User: The target is a rhodanese domain-containing protein from Thoracicalcarea: MHSLQAADFAAVKEAVDTGSATIVDVRNPGELQEEGKIPKAINLPLPELKQAMELSAEEFQQKYGCARPGQTEPLILHCKGGIRAAKAAGQLTESGYSNLKVYQGSFADWVSNGGPVEK

The starting binder is a nanobody: QVQLVESGGGLVQAGASLRLSCAASGSISNNPFNFMGWYRQAPGKQRELVAAIFLETGITNYADSVKGRFTISRDRAKNMVYLQMNSLKPEDTAVYYCNFLNFLRGGYEESWGQGTQVTVSS

Computed backbone of the complex, before any changes:
Amino acid sequence: MHSLQAADFAAVKEAVDTGSATIVDVRNPGELQEEGKIPKAINLPLPELKQAMELSAEEFQQKYGCARPGQTEPLILHCKGGIRAAKAAGQLTESGYSNLKVYQGSFADWVSNGGPVEK
Amino acid sequence: QVQLVESGGGLVQAGASLRLSCAASGSISNNPFNFMGWYRQAPGKQRELVAAIFLETGITNYADSVKGRFTISRDRAKNMVYLQMNSLKPEDTAVYYCNFLNFLRGGYEESWGQGTQVTVSS
Repeated sequence: MHSLQAADFAAVKEAVDTGSATIVDVRNPGELQEEGKIPKAINLPLPELKQAMELSAEEFQQKYGCARPGQTEPLILHCKGGIRAAKAAGQLTESGYSNLKVYQGSFADWVSNGGPVEK
Repeated sequence: QVQLVESGGGLVQAGASLRLSCAASGSISNNPFNFMGWYRQAPGKQRELVAAIFLETGITNYADSVKGRFTISRDRAKNMVYLQMNSLKPEDTAVYYCNFLNFLRGGYEESWGQGTQVTVSS
């Protein structure tokens, strides 16, 4: 039996407010620059995600400017509309991640619900 | 492996409607993140998302160019999706590919149909 979970706006808002989960934005960096980001999200673009999980800890820190999330760390994945985030969940599961949620409405839903946006 | 069977393409005049169908069969997981939908590819262009639906939650995603004209729906019991395409334009001419993302333990499997031609004449 698979135990996969979706996150909604409220869960992501809680993560922003309390740090209850790490928010991972899998959009391309230009999308964050142009449209903004969910506060505290780290950007791990989908096209390079599998390779990113194979880097050493030092290489990851140098490339992404943050520590690689731990495999049991609660993560909420999002993109613009949810599809890339779902694919990222699959790739991270293959890389040993066991505590994943997907924000299926993603950045579009965040904006629609009036979530704060950082630029 | 998941097999996809598409139907419903054809040649129509601008302003007409078409309804595409896609049935998935095979080793389908019961994962809530499984989704189905359509991508399209016009000659000389990259394949682009048209519409998709997460089978469990019913959450949909549409390309901006089709919003308000196309509607995706699903039949969860039959693992089928339908694309109702209204107010068709010549710009909608493309091969439409059904897509299934089947989440498995430790990863996912992505399947594509063979494609169905939609041609919209002016």

Where do they meet?

Expert: Every structure and binding effect here is computed, with nothing measured. Numbering runs sequentially along each chain, without an antibody scheme.

The site spans a target helix bearing I83, A86, K87 and G90, the preceding G81 and G82, and neighboring L4, Q5, A6, V102 and Q104. The binder's CDR3 lies against the helix, CDR2 gathers around target Q104 and the helix's start, and F33 of CDR1 covers the adjacent strands.

User: Is the E110R variant, altered in CDR3, a stronger binder?

Expert: No, it's predicted to be far weaker. Binder E110 forms a salt bridge with target K87, whereas the variant cannot be placed reliably on the target. Arginine probably turns that attraction into repulsion. The starting sequence remains the working design.

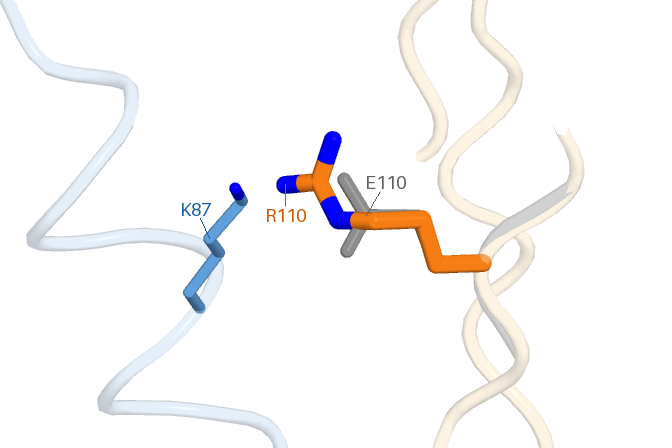
E110R near target K87, with the variant laid onto the earlier pose, the old side chain gray, the new one orange and the target blue. Dashes in these pictures mark polar contacts in a single prediction; some don't hold up in repeat predictions, and the text doesn't count them.

User: Would you label L104Q, in CDR3, beneficial, detrimental or neutral?

Expert: Neutral, by prediction. Binder L104 only grazes target H2, and glutamine finds no lasting partner, so there seems little to lose. Leucine stays.

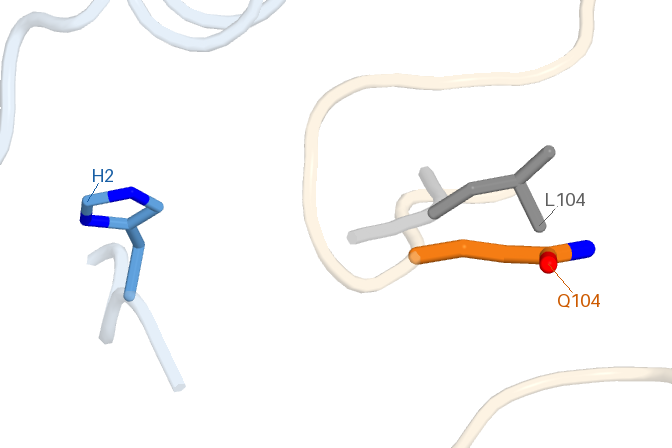
L104Q with target H2.

User: What's the effect on binding of its neighbor, F103W?

Expert: Negative, and the predicted loss is large. Binder F103 rests against target A86 and G90, but tryptophan yields no trustworthy bound arrangement. Those small residues let a side chain come close to the helix backbone, where a larger ring may not fit. The substitution is dropped.

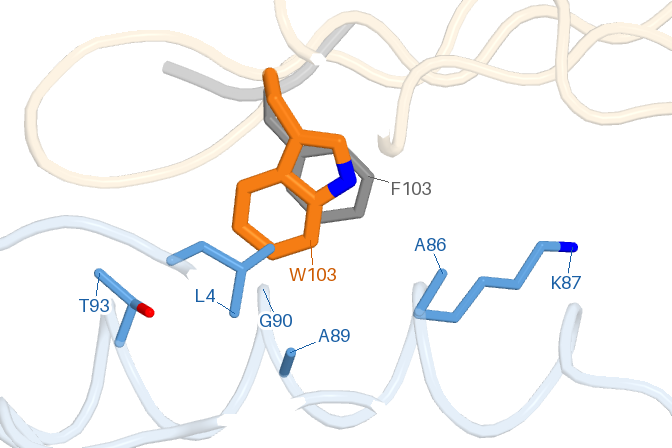
F103W with target L4, A86, K87, A89, G90 and T93.

User: Which binds more strongly, L104H or the working design?

Expert: Neither; their predictions look equivalent. Like glutamine, histidine gives up the faint touch on target H2 and holds nothing else, suggesting this position contributes little. It is not kept.

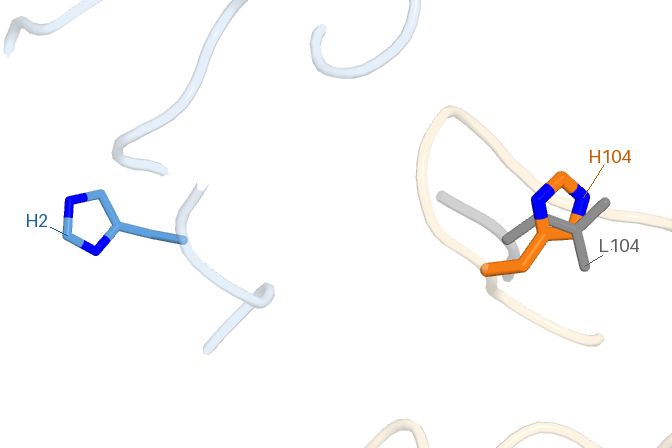
L104H with target H2.

User: Does G107P, in CDR3, retain, exceed or fall short of the working design's binding?

Expert: It is expected to retain it. Binder G107 brushes target G90, T93 and E94, while proline brushes only E94. The loop apparently tolerates a stiffer backbone without profiting, so glycine remains.

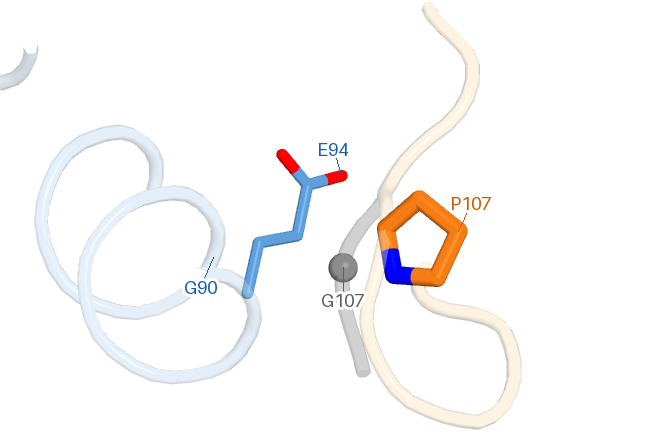
G107P with target G90 and E94.

User: What's your verdict on N30W, in CDR1: a help, a hindrance or neither?

Expert: Neither, as modelled. Neither asparagine nor tryptophan engages the target steadily. Elsewhere, binder F33, F35 and F54 pick up target K101, A86 and I83 respectively, while binder framework residue L49 leaves I83. The reshuffle brings no net gain and is not carried forward.

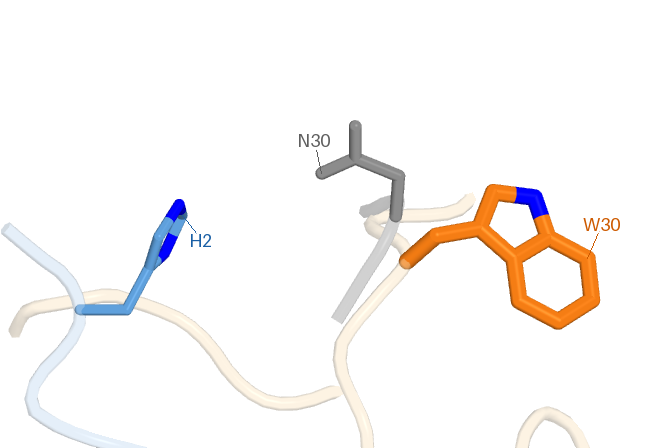
N30W with target H2.

User: Does F54N, in CDR2, make a stronger binder?

Expert: No, the prediction is weaker binding. The ring of binder F54 lies against target G82, A86 and Q104. The smaller, polar asparagine scarcely reaches Q104, and binder T57 loses its hydrogen bond to that residue. The ring likely both fills space and steadies the neighboring bond, and it stays.

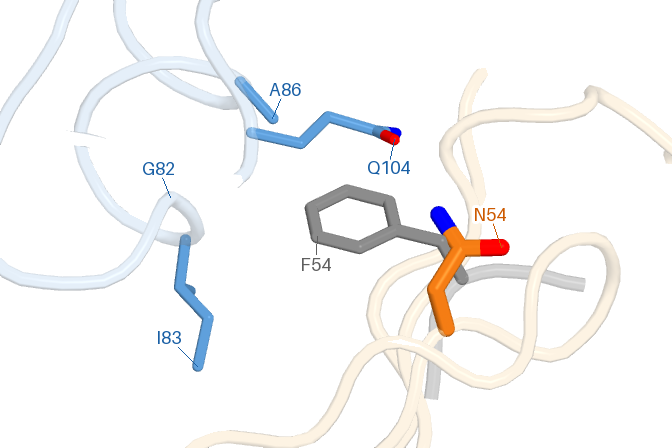
F54N with target G82, I83, A86 and Q104.

User: Choose a label for L101D, in CDR3: beneficial, detrimental or neutral.

Expert: Detrimental, in the computed comparison. Binder L101 packs against target K87, and aspartate forms a salt bridge with it instead. Binder F35 gains target A86 and K87, and binder F54 gains I83, while binder L49 and Y108 lose I83 and K87 respectively.

Lysine has a long nonpolar stem, and covering it may be worth more than a new charge pair, especially if aspartate must shed water. Leucine is kept.

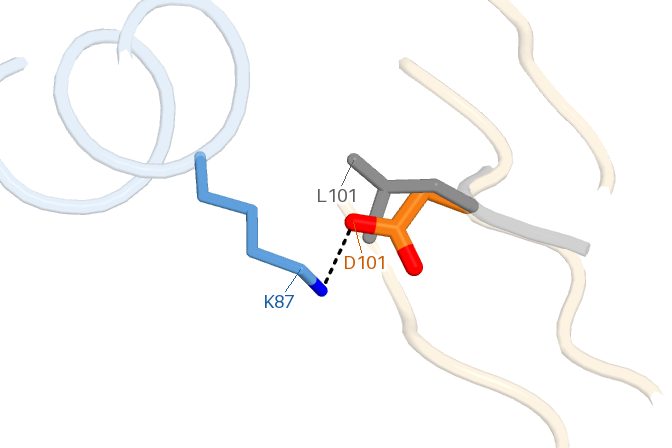
L101D with target K87.

User: Briefly, what does G107Q do to binding?

Expert: The predicted effect is neutral. Glutamine settles against target E94, which glycine only skims, yet the closer contact brings no evident benefit. The working design is unchanged.

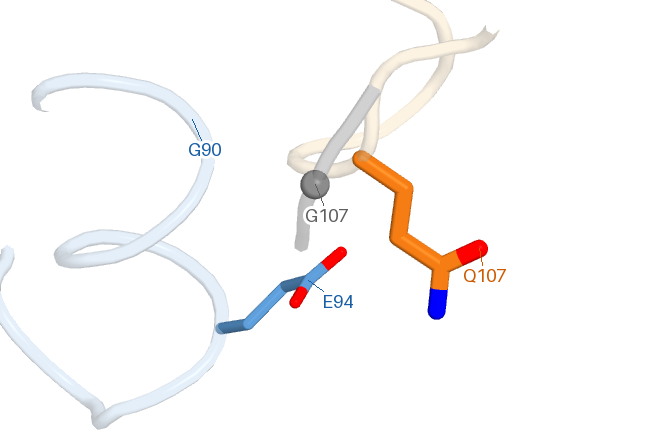
G107Q with target G90 and E94.

User: Rank N30Q against the working design: which binds more strongly?

Expert: They are predicted to be level. Binder position 30 again has no stable partner. Binder F35 and F54 gain target A86 and I83, and binder N61 adds a hydrogen bond to the target's G82 backbone, while binder L49 and Y108 lose I83 and K87. Asparagine stays.

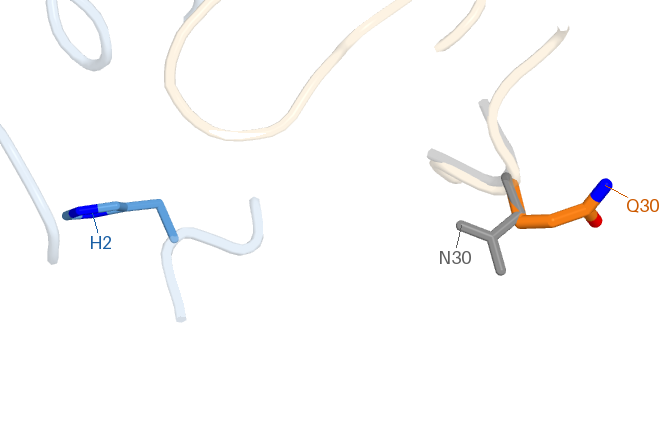
N30Q with target H2.

User: Does N61W, in CDR2, match, exceed or fall short of the working design?

Expert: It falls far short in predicted binding. Binder N61 hydrogen-bonds to the backbone of target G81 and leans on I83; tryptophan keeps only the I83 contact. Gains elsewhere, including a hydrogen bond from binder Y39 to target K87, do not compensate. Losing the backbone bond and forcing bulk against the target's loop are plausible causes. The variant is set aside.

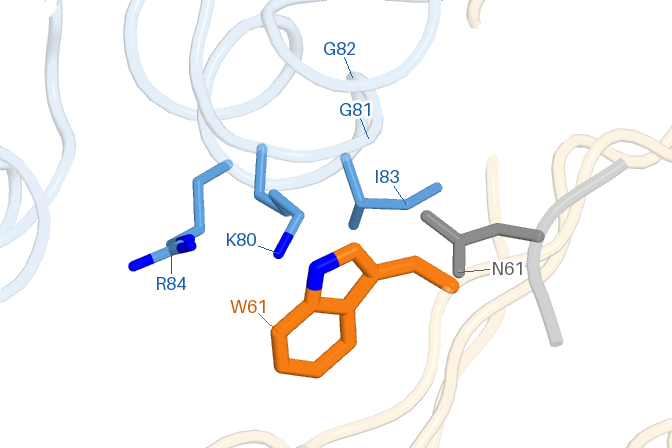
N61W with target K80, G81, G82, I83 and R84.

User: Is N31Y, in CDR1, a help, a hindrance or neither?

Expert: Neither, according to the prediction. Binder N31 lightly touches target H2 and L4, and tyrosine sits more fully on L4. Binder P32, F33 and F35 also gain contacts, but binder F103 and Y108 lose target A86 and K87. Gains in CDR1 may offset losses in CDR3, and the substitution is not adopted.

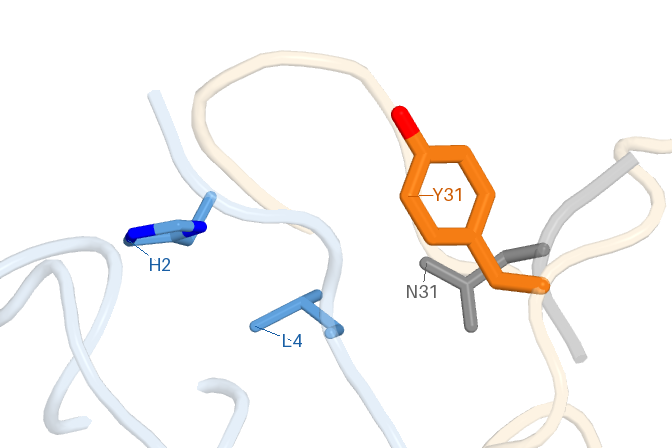
N31Y with target H2 and L4.

User: Is the F103M variant a stronger binder?

Expert: Yes, it's predicted to be stronger. Methionine keeps phenylalanine's contact with target A86 but releases G90, which now forms a backbone-to-backbone hydrogen bond with binder G107. A slimmer, flexible side chain may let CDR3 settle closer to the helix, which also fits tryptophan's poor showing. F103M becomes the working design.

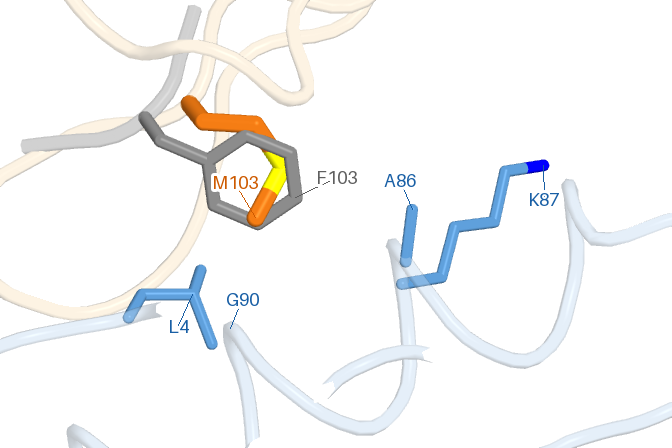
F103M with target L4, A86, K87 and G90.

User: Is adding G106Q, in CDR3, beneficial, detrimental or neutral?

Expert: Beneficial, as computed. Binder G106 only grazes target G90, T93 and E94, whereas glutamine lies against T93 and E94. The backbone of binder G107 also gains a hydrogen bond to T93. A long, uncharged polar side chain plausibly suits this polar end of the helix. The working design is now F103M/G106Q.

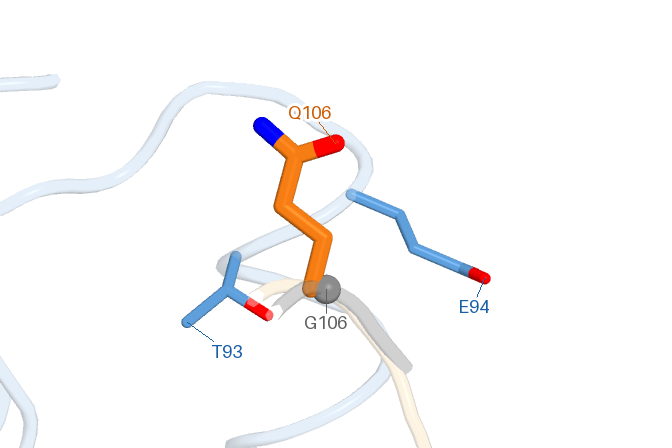
G106Q with target T93 and E94.

User: How does adding F33L, in CDR1, affect binding?

Expert: Positively, by prediction. Binder F33 covers target L4, Q5, A6, V102 and Q104; leucine keeps L4, V102 and Q104. The backbone of binder P32 gains a hydrogen bond to target Q104, although binder M103 loses its packing against A86. The smaller hydrophobic side chain may let CDR1 draw nearer. The substitution is kept.

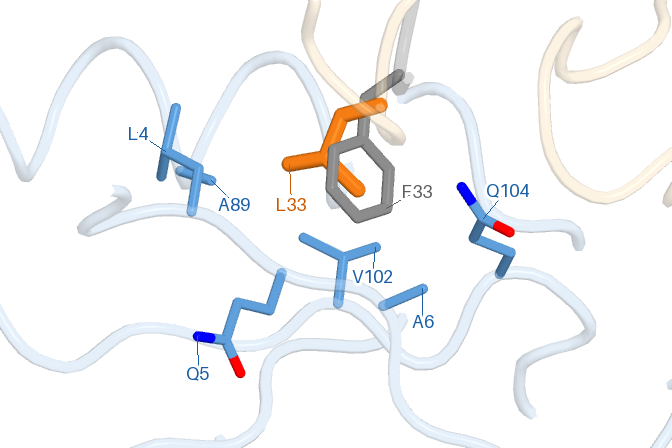
F33L with target L4, Q5, A6, A89, V102 and Q104.

User: Which design is best overall?

Expert: F33L/F103M/G106Q, which has a confidently modelled interface and is predicted to bind far better than the start: QVQLVESGGGLVQAGASLRLSCAASGSISNNPLNFMGWYRQAPGKQRELVAAIFLETGITNYADSVKGRFTISRDRAKNMVYLQMNSLKPEDTAVYYCNFLNMLRQGYEESWGQGTQVTVSS

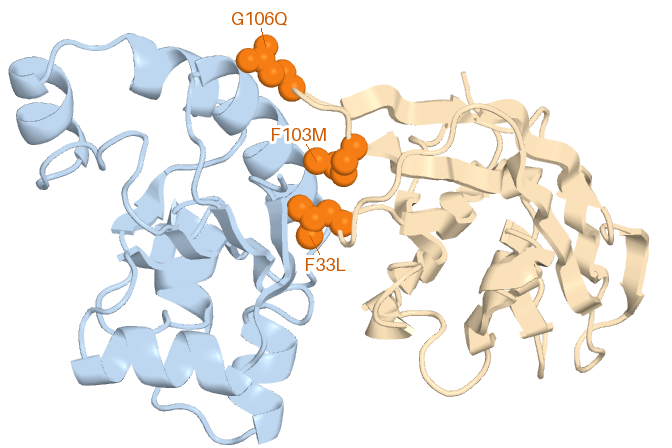
The final complex, with the target pale blue, the binder pale orange and the F33L/F103M/G106Q side chains as orange spheres.

User: What does this target want from a binder?

Expert: The predictions favor nonpolar cover of the helix, combined with well-placed polar bonds. Target K87 is best met by acidic binder E110, with hydrophobic L101 alongside. In the binder's CDR2, aromatic F54 suits target G82 and Q104, and small, polar N61 suits the target's G81 backbone. Binder F35 and L49 against target I83, binder T57 and I59 against Q104, and binder Y108 against K87 also belong to the interface, though no variant tests them.

Medium-sized hydrophobic side chains are favored at binder positions 33 and 103, apparently because they let the binder's backbone bond to target Q104 and G90. Glutamine is favored at binder position 106. Neither M103 nor Q106 is among the final design's firm contacts, so their value may lie in positioning G107.

The predictions argue against a positive charge at binder position 110, tryptophan at 61 or 103, aspartate at 101 and a small polar residue at 54. The substitutions tried at 30, 31, 104 and 107 make little difference, even when they add contacts.